The target is large ribosomal subunit protein uL13 from Pelotomaculum thermopropionicum.

Target sequence: MKTFMAKPQDIKNRKWYVLDAEGKVLGRLAAEAARILRGKHKPDFTPHVDTGDHVIVINAEKVVLTGKKLRDKKYIRHSGYPGGLKVMNYEKLMKTRPELAVEKAIVGMLPHNRLGSRMAKKLKVYRGPEHPHQAQKPEPWQAL

Starting binder: DNQERLERLFQRALRIIERADEQGDDEIQEDAMLLQIMIQMLMEEGEEDVDFEELEEMLEELEREQNQ

The two are predicted to dock like this:
């Protein structure tokens, strides 16, 4: 029995997908994005090789939030960096940097290693409806 | 050190997130994600004053909710 192993040349056929966050629950959006980045949506998935596709997330500011336990927690005493006091209240994060929150939710589902770092480079998250990747001919992802 | 402890809590949160996804429990998944985001930011900023007991209690509560 032959074991199929994806090879570097196979990754030259990477697609670009657009995930529209508007009206989508954050957890479900992030799980699906991570699956695409890891290549688990493909039949040639190989755990040791990055076979994933590029993911563009748009409308991050319009993602739906269902959990509320941590919104009122002033959880983080902030770093000693000059000029910075970081507030980790989730509600404030979503108001000021929704694209960062969505990005971290997705990246947090990727392996914490060199392979996962490469997967993360294929992710682009945008606050609003527009993105600059039209030349890549991205396709809408419909399985949300 | 703090980074190693934070990494363990990060992975613990990830396990909760993945189990909640399989169970279709959106509230537990989102709460665990928020906690994981906070842990990520602590790791990235090199925060020294981390309340590990509170982080651990929050993770334990989510784990208990998943086992019901």
């Amino acid at each position: 029995m032959k074991t199929f192993m994806a090879k570097p040349q196979d990754i030259k056929n990477r697609k670009w997908y657009v995930l529209d966050a508007e009206g989508k629950v954050l957890g479900r959006l992030a799980a699906e994005a991570a699956r695409i980045l890891r290549g688990k949506h493909k039949p040639d998935f190989t755990p040791h090789v990055d076979t994933g596709d590029h993911v563009i997330v748009i409308n991050a500011e319009k993602v739906v939030l269902t959990g509320k336990k941590l919104r009122d927690k002033k959880y983080i005493r902030h770093s000693g960096y000059p000029g910075g006091l970081k507030v980790m209240n989730y509600e404030k994060l979503m108001k000021t940097r929704p694209e960062l929150a969505v990005e971290k939710a997705i990246v947090g589902m990727l392996p914490h290693n060199r392979l996962g770092s490469r997967m993360a480079k294929k992710l682009k998250v945008y606050r609003g409806p527009e993105h600059p990747h039209q030349a890549q001919k991205p396709e809408p992802w419909q399985a949300l | 050190d703090n980074q190693e402890r934070l990494e363990r809590l990060f992975q613990r949160a990830l396990r909760i997130i993945e189990r909640a996804d399989e169970q279709g429990d959106d509230e537990i998944q989102e709460d665990a994600m928020l906690l994981q985001i906070m842990i990520q930011m602590l790791m990235e900023e090199g925060e020294e004053d981390v309340d590990f007991e509170e982080l651990e209690e929050m993770l334990e509560e989510l784990e208990r909710e998943q086992n019901q």

Every structure and binding outcome we discuss comes from computation, and none from measurement.

## Design 1: positions 26 and 31

If we change the binder's aspartate 26 to phenylalanine and aspartate 31 to tyrosine, the starting design is predicted to probably remain the better binder. Phe26 only grazes the target, as Asp26 did, while Tyr31 settles against target Lys69 and Leu70. But the binder shifts, and its Gln29, Met33 and Ile37 lose packing, which may outweigh that gain. The start remains our running best.

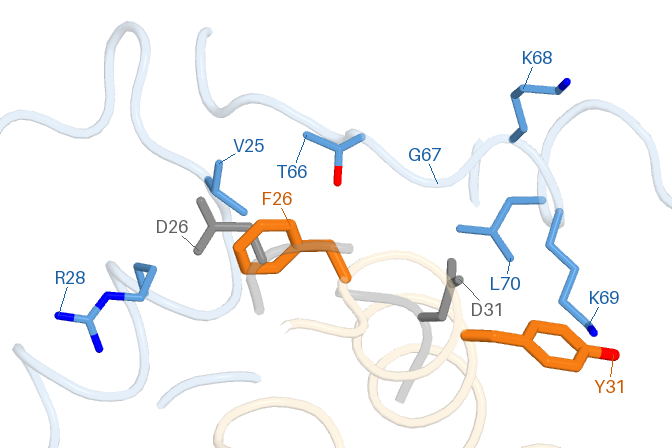
Aspartate 26 to phenylalanine and aspartate 31 to tyrosine, with old side chains gray, new ones orange, and target residues including Arg28, Lys69 and Leu70 blue. Each close-up shows one of several predicted models, with close polar atoms joined by dashes; the text goes by what most predictions agree on, which may be fewer bonds.

## Design 2: position 62

If we mutate leucine 62 to tyrosine in the binder's third helix, predicted binding weakens. The leucine has no steady contact, whereas the tyrosine reaches target Lys69. The contacts don't explain the loss, and we keep leucine.

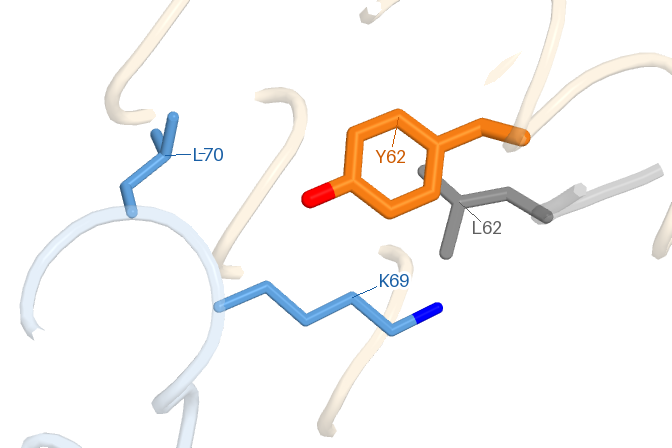
Leucine 62 to tyrosine, beside target Lys69 and Leu70.

## Design 3: positions 27, 31, 34 and 58

With glutamate 27 to tyrosine, aspartate 31 to tryptophan, leucine 34 to serine and methionine 58 to phenylalanine, the modelled grip is far looser. Binder Leu34 and Met58 originally lie against target Leu70. Now the binder sits differently, with Trp31 and Phe58 against target Pro111 and His112. Putting a small polar serine at a hydrophobic contact may contribute, but we can't separate the four mutations.

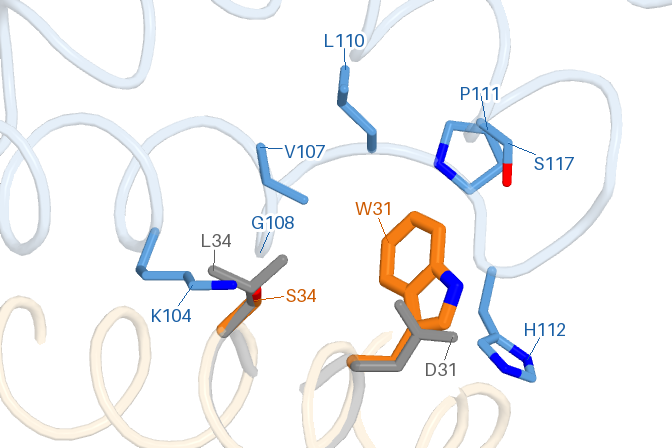
Aspartate 31 to tryptophan and leucine 34 to serine near target Lys104, Val107 and His112, with the old binder overlaid on the new pose.

## Design 4: positions 10 and 54

If phenylalanine 10 to tyrosine and glutamate 54 to methionine go ahead, the running best is expected to be roughly matched. The ring at position 10 keeps target His112 but leaves Gly108. Met54 reaches target Ser79 and Tyr81, where the glutamate had no regular partner. The binder shifts without clear benefit, so neither mutation is kept.

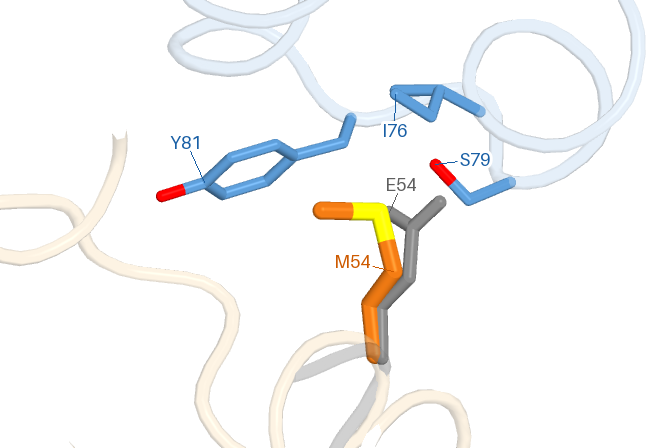
Glutamate 54 to methionine near target Ser79 and Tyr81, with the old binder overlaid on the new pose.

## Design 5: position 47

If we introduce glutamate 47 to aspartate in a binder loop, computed binding stays about the same. The shorter side chain gives up target His78 and a hydrogen bond to the Ser79 backbone. As the binder shifts, its Glu48 and Asp49 bond to target Tyr81 and His78, perhaps compensating. We keep glutamate.

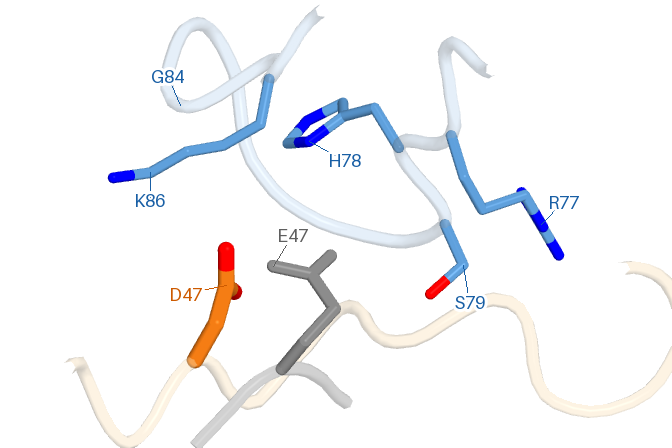
Glutamate 47 to aspartate, with target His78, Ser79, Gly84 and Lys86.

## Design 6: positions 10, 27, 30 and 40

With phenylalanine 10 to tyrosine, glutamate 27 to aspartate, glutamate 30 to aspartate and glutamine 40 to methionine, the predicted grip is tighter. Tyr10 adds a hydrogen bond to the backbone of target Gly108. Asp27 bonds to target Thr66, which the glutamate only brushed. Asp30 keeps its bonds to Thr66 and trades the backbone of target Gly67 for that of Gly27. Met40 gives up a bond to the target's Lys104 backbone but lies across Lys104, Val107 and Gly108.

The binder's unchanged Asp31 also gains bonds to the backbone of target Lys68 and Lys69. Shorter acids may let the second helix fit this stretch more closely, though no single mutation can take the credit. All four enter the running best.

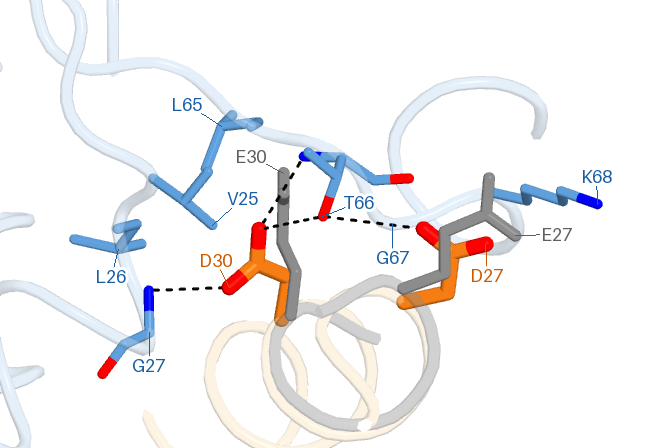
Glutamate 27 to aspartate and glutamate 30 to aspartate, with target Gly27, Thr66 and Gly67.

## Design 7: position 27

If aspartate 27 to methionine goes ahead, the result is predicted to roughly equal the running best. A hydrogen bond to target Thr66 gives way to packing against Thr66 and Lys68, apparently an even trade. Aspartate stays.

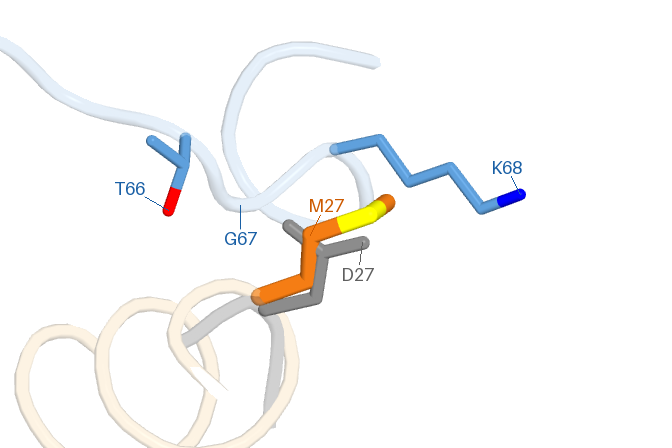
Aspartate 27 to methionine, beside target Thr66, Gly67 and Lys68.

## Design 8: position 7

If we mutate glutamate 7 to serine in the first helix, binding is expected to weaken. Glutamate hydrogen-bonds to target His112, and serine seems too short to reach. Binder Tyr10 bonds to His112 instead, but lets go of target Gly108, so the cost may extend beyond the mutated residue. We keep Glu7.

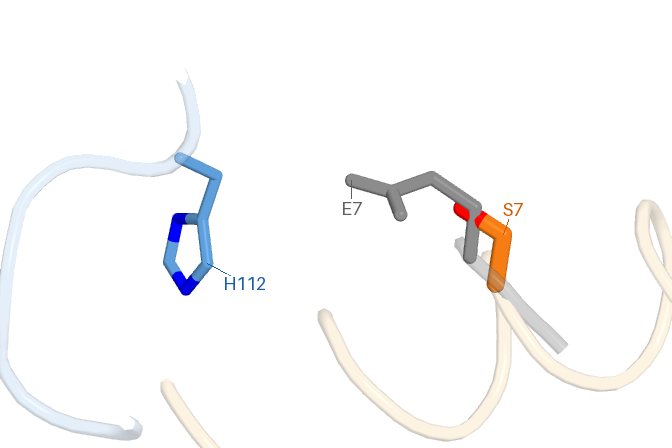
Glutamate 7 to serine, with target His112.

## Design 9: position 47

We try glutamate 47 to aspartate again, now on the updated running best, and the modelled grip is about as tight as before. Here the glutamate has no lasting contact, and aspartate merely rests against target Gly83. This loop position seems to matter little, and we leave it alone.

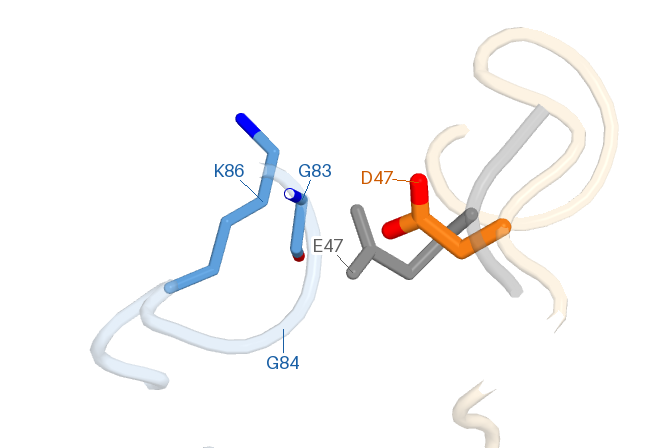
Glutamate 47 to aspartate, near target Gly83, Gly84 and Lys86.

## Design 10: position 26

If aspartate 26 to threonine goes ahead, the running best is predicted to remain the better binder. Both side chains sit against target Val25 and Arg28, but only aspartate forms a salt bridge with the arginine. Threonine's extra hydrogen bond to target Thr66 apparently can't make up for the missing charge.

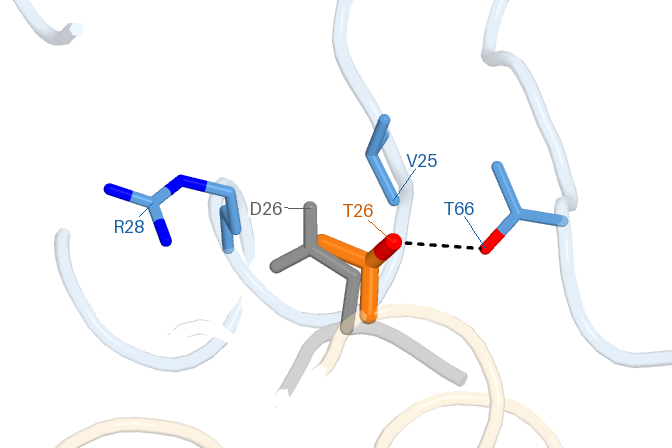
Aspartate 26 to threonine, with target Val25, Arg28 and Thr66.

## Design 11: positions 11, 14, 31 and 61

If we introduce glutamine 11 to serine, leucine 14 to isoleucine, aspartate 31 to lysine and glutamate 61 to tyrosine, computed binding weakens sharply. This binder can't be placed reliably, so we have only the old contacts. Gln11 skims target His112, Leu14 meets Met109, Asp31 bonds to the backbone of Lys68 and Lys69, and Glu61 pairs with Lys69. Removing both acids and adding a positive charge beside those target lysines is a plausible cause, though untested alone.

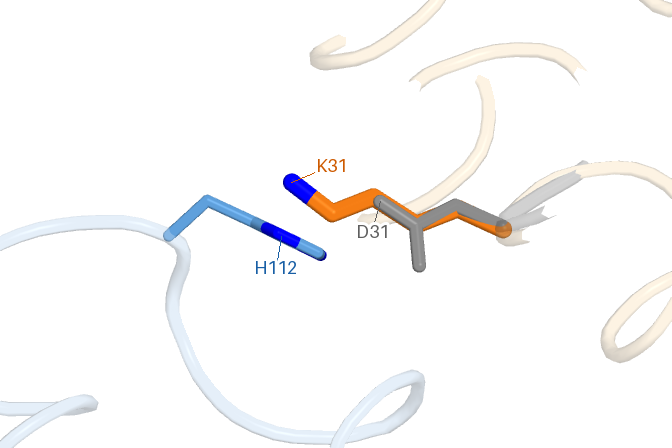
Aspartate 31 to lysine and target His112, with the old binder overlaid on the new pose.

## Design 12: positions 27, 43, 47 and 61

With aspartate 27 to glutamine, methionine 43 to histidine, glutamate 47 to aspartate and glutamate 61 to aspartate, the predicted grip is looser. Gln27 touches target Thr66 without the old hydrogen bond, His43 loses a faint contact with target His112, and Asp47 finds target Tyr81. The shorter Asp61 no longer reaches target Lys69, and binder Glu65 loses its salt bridge there too. Since positions 27 and 47 tolerated earlier mutations, those lost bridges are reasonable suspects. We keep none of these changes.

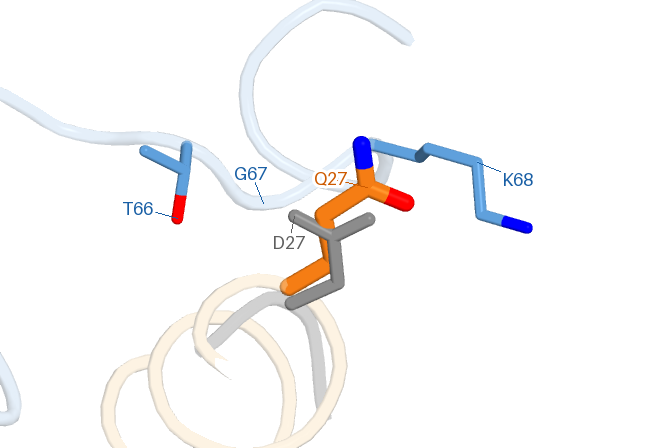
Aspartate 27 to glutamine, beside target Thr66, Gly67 and Lys68.

## Design 13: position 29

If glutamine 29 to methionine goes ahead, the running best is predicted to be outperformed. This second-helix residue keeps its contact with target Gly27 and now reaches Met109 as well. Replacing a polar amide with a flexible hydrophobic chain probably suits that nonpolar surface. The mutation comes alone, so it earns the credit, and we carry it forward.

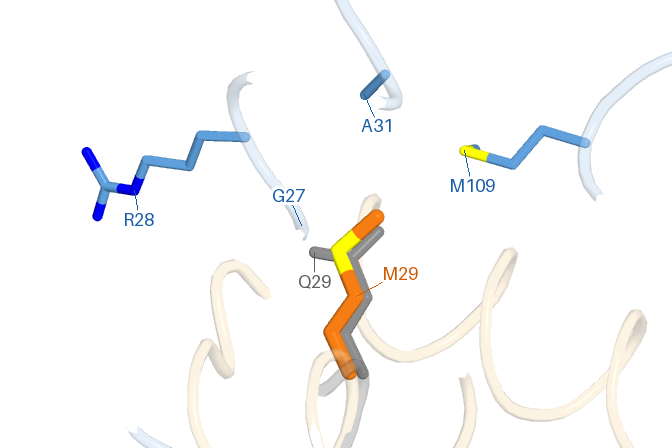
Glutamine 29 to methionine, with target Gly27, Arg28, Ala31 and Met109.

## Design 14: position 34

If we introduce leucine 34 to tryptophan, modelled binding hardly changes. Leucine nestles against target Leu65, Leu70 and Tyr90, and the large ring extends that to Leu26, Leu93, Met94 and Ala101. Meanwhile, binder Asp26, Asp27 and Met33 each lose an interaction, which may cancel the benefit of filling the pocket. Tryptophan isn't kept.

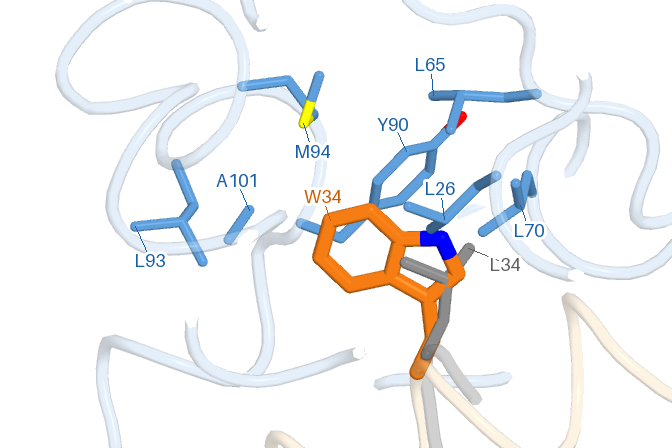
Leucine 34 to tryptophan, among target Leu65, Leu70, Tyr90, Leu93 and Met94.

## Design 15: positions 33 and 34

With methionine 33 to isoleucine and leucine 34 to methionine, the computed grip is tighter. Met33 spans target Leu26, Gly27, Ala30, Ala105 and Met109, while Ile33 keeps only Ala105. Met34 retains target Leu70 and Tyr90, but loses Leu65 and the hydrogen bond from its own backbone to Tyr90. These contacts don't explain the gain, and neither mutation is tested alone. Both join the running best.

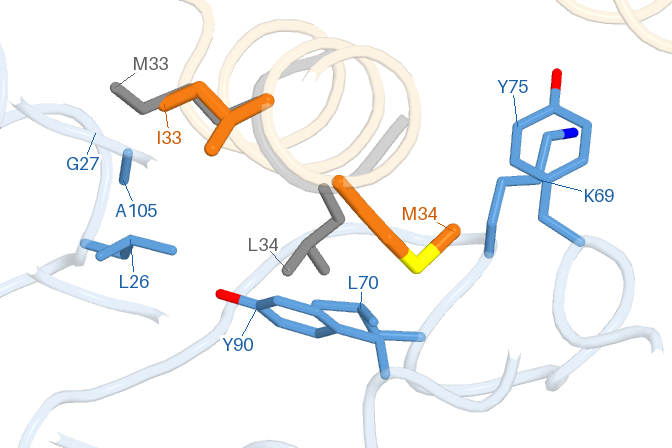
Methionine 33 to isoleucine and leucine 34 to methionine, with target Leu26, Leu70, Tyr90 and Ala105.

## Design 16: positions 31 and 34

If aspartate 31 to glutamate and methionine 34 to isoleucine go ahead, the running best is expected to be about matched. Glu31 preserves the bonds to the target backbone and adds a salt bridge with Lys69, while Ile34 regains target Leu65. However, binder Glu61 loses its own bridge to Lys69, and Asp26 and Asp30 lose bonds to target Thr66. Gains and losses seem to balance, and neither mutation is adopted.

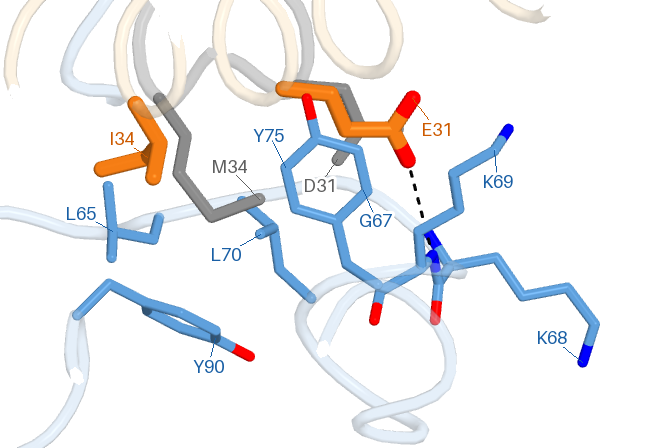
Aspartate 31 to glutamate and methionine 34 to isoleucine, with target Leu65, Lys69, Leu70 and Tyr90.

## What this target wants

Our overall best is design 15, which includes the mutations from designs 6 and 13. It is predicted to bind far better than the start, with a confidently modelled interface.

Final binder: DNQERLERLYQRALRIIERADEQGDDDIMDDAIMLQIMIMMLMEEGEEDVDFEELEEMLEELEREQNQ

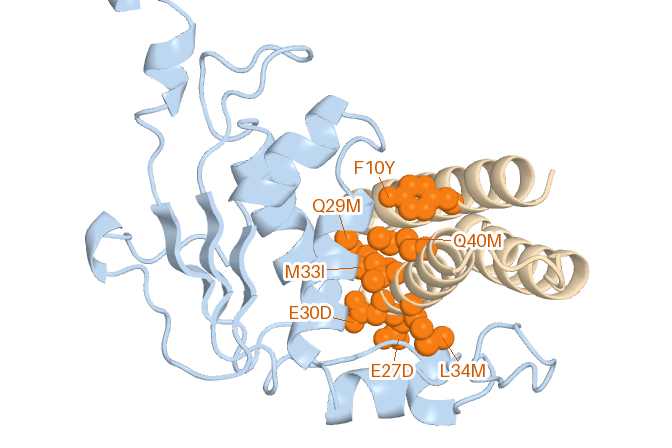
The whole final complex, with the target pale blue, the binder pale orange, and side chains that differ from the start as orange spheres.

The binder's second helix carries most of the interface. Near its beginning, the predictions favor acids: Asp26 for target Arg28, Asp30 for Gly27 and Thr66, and Asp31 for the backbone of Lys68 and Lys69, where glutamate also appears tolerated.

Along the same helix, they favor hydrophobic side chains: Met29 against target Met109, Ile33 and Ile37 at Ala105, Met34 against Leu70 and Tyr90, and Met40 over Lys104 and Gly108. Of these, only Met29 has its benefit shown in isolation. From the flanking helices, they favor Glu7 reaching target His112, Tyr10 bonding to Gly108, and glutamates at 61 and 65 pairing with Lys69.

Binder positions 27 and 47 look permissive, and extra bulk at 34 brings no predicted gain. The predictions argue against serine at 7, removing the charge at 26 and tyrosine at 62. More tentatively, because these came in combinations, they disfavor an aromatic or positive residue at 31, serine at 34, and shortening or removing the acid at 61.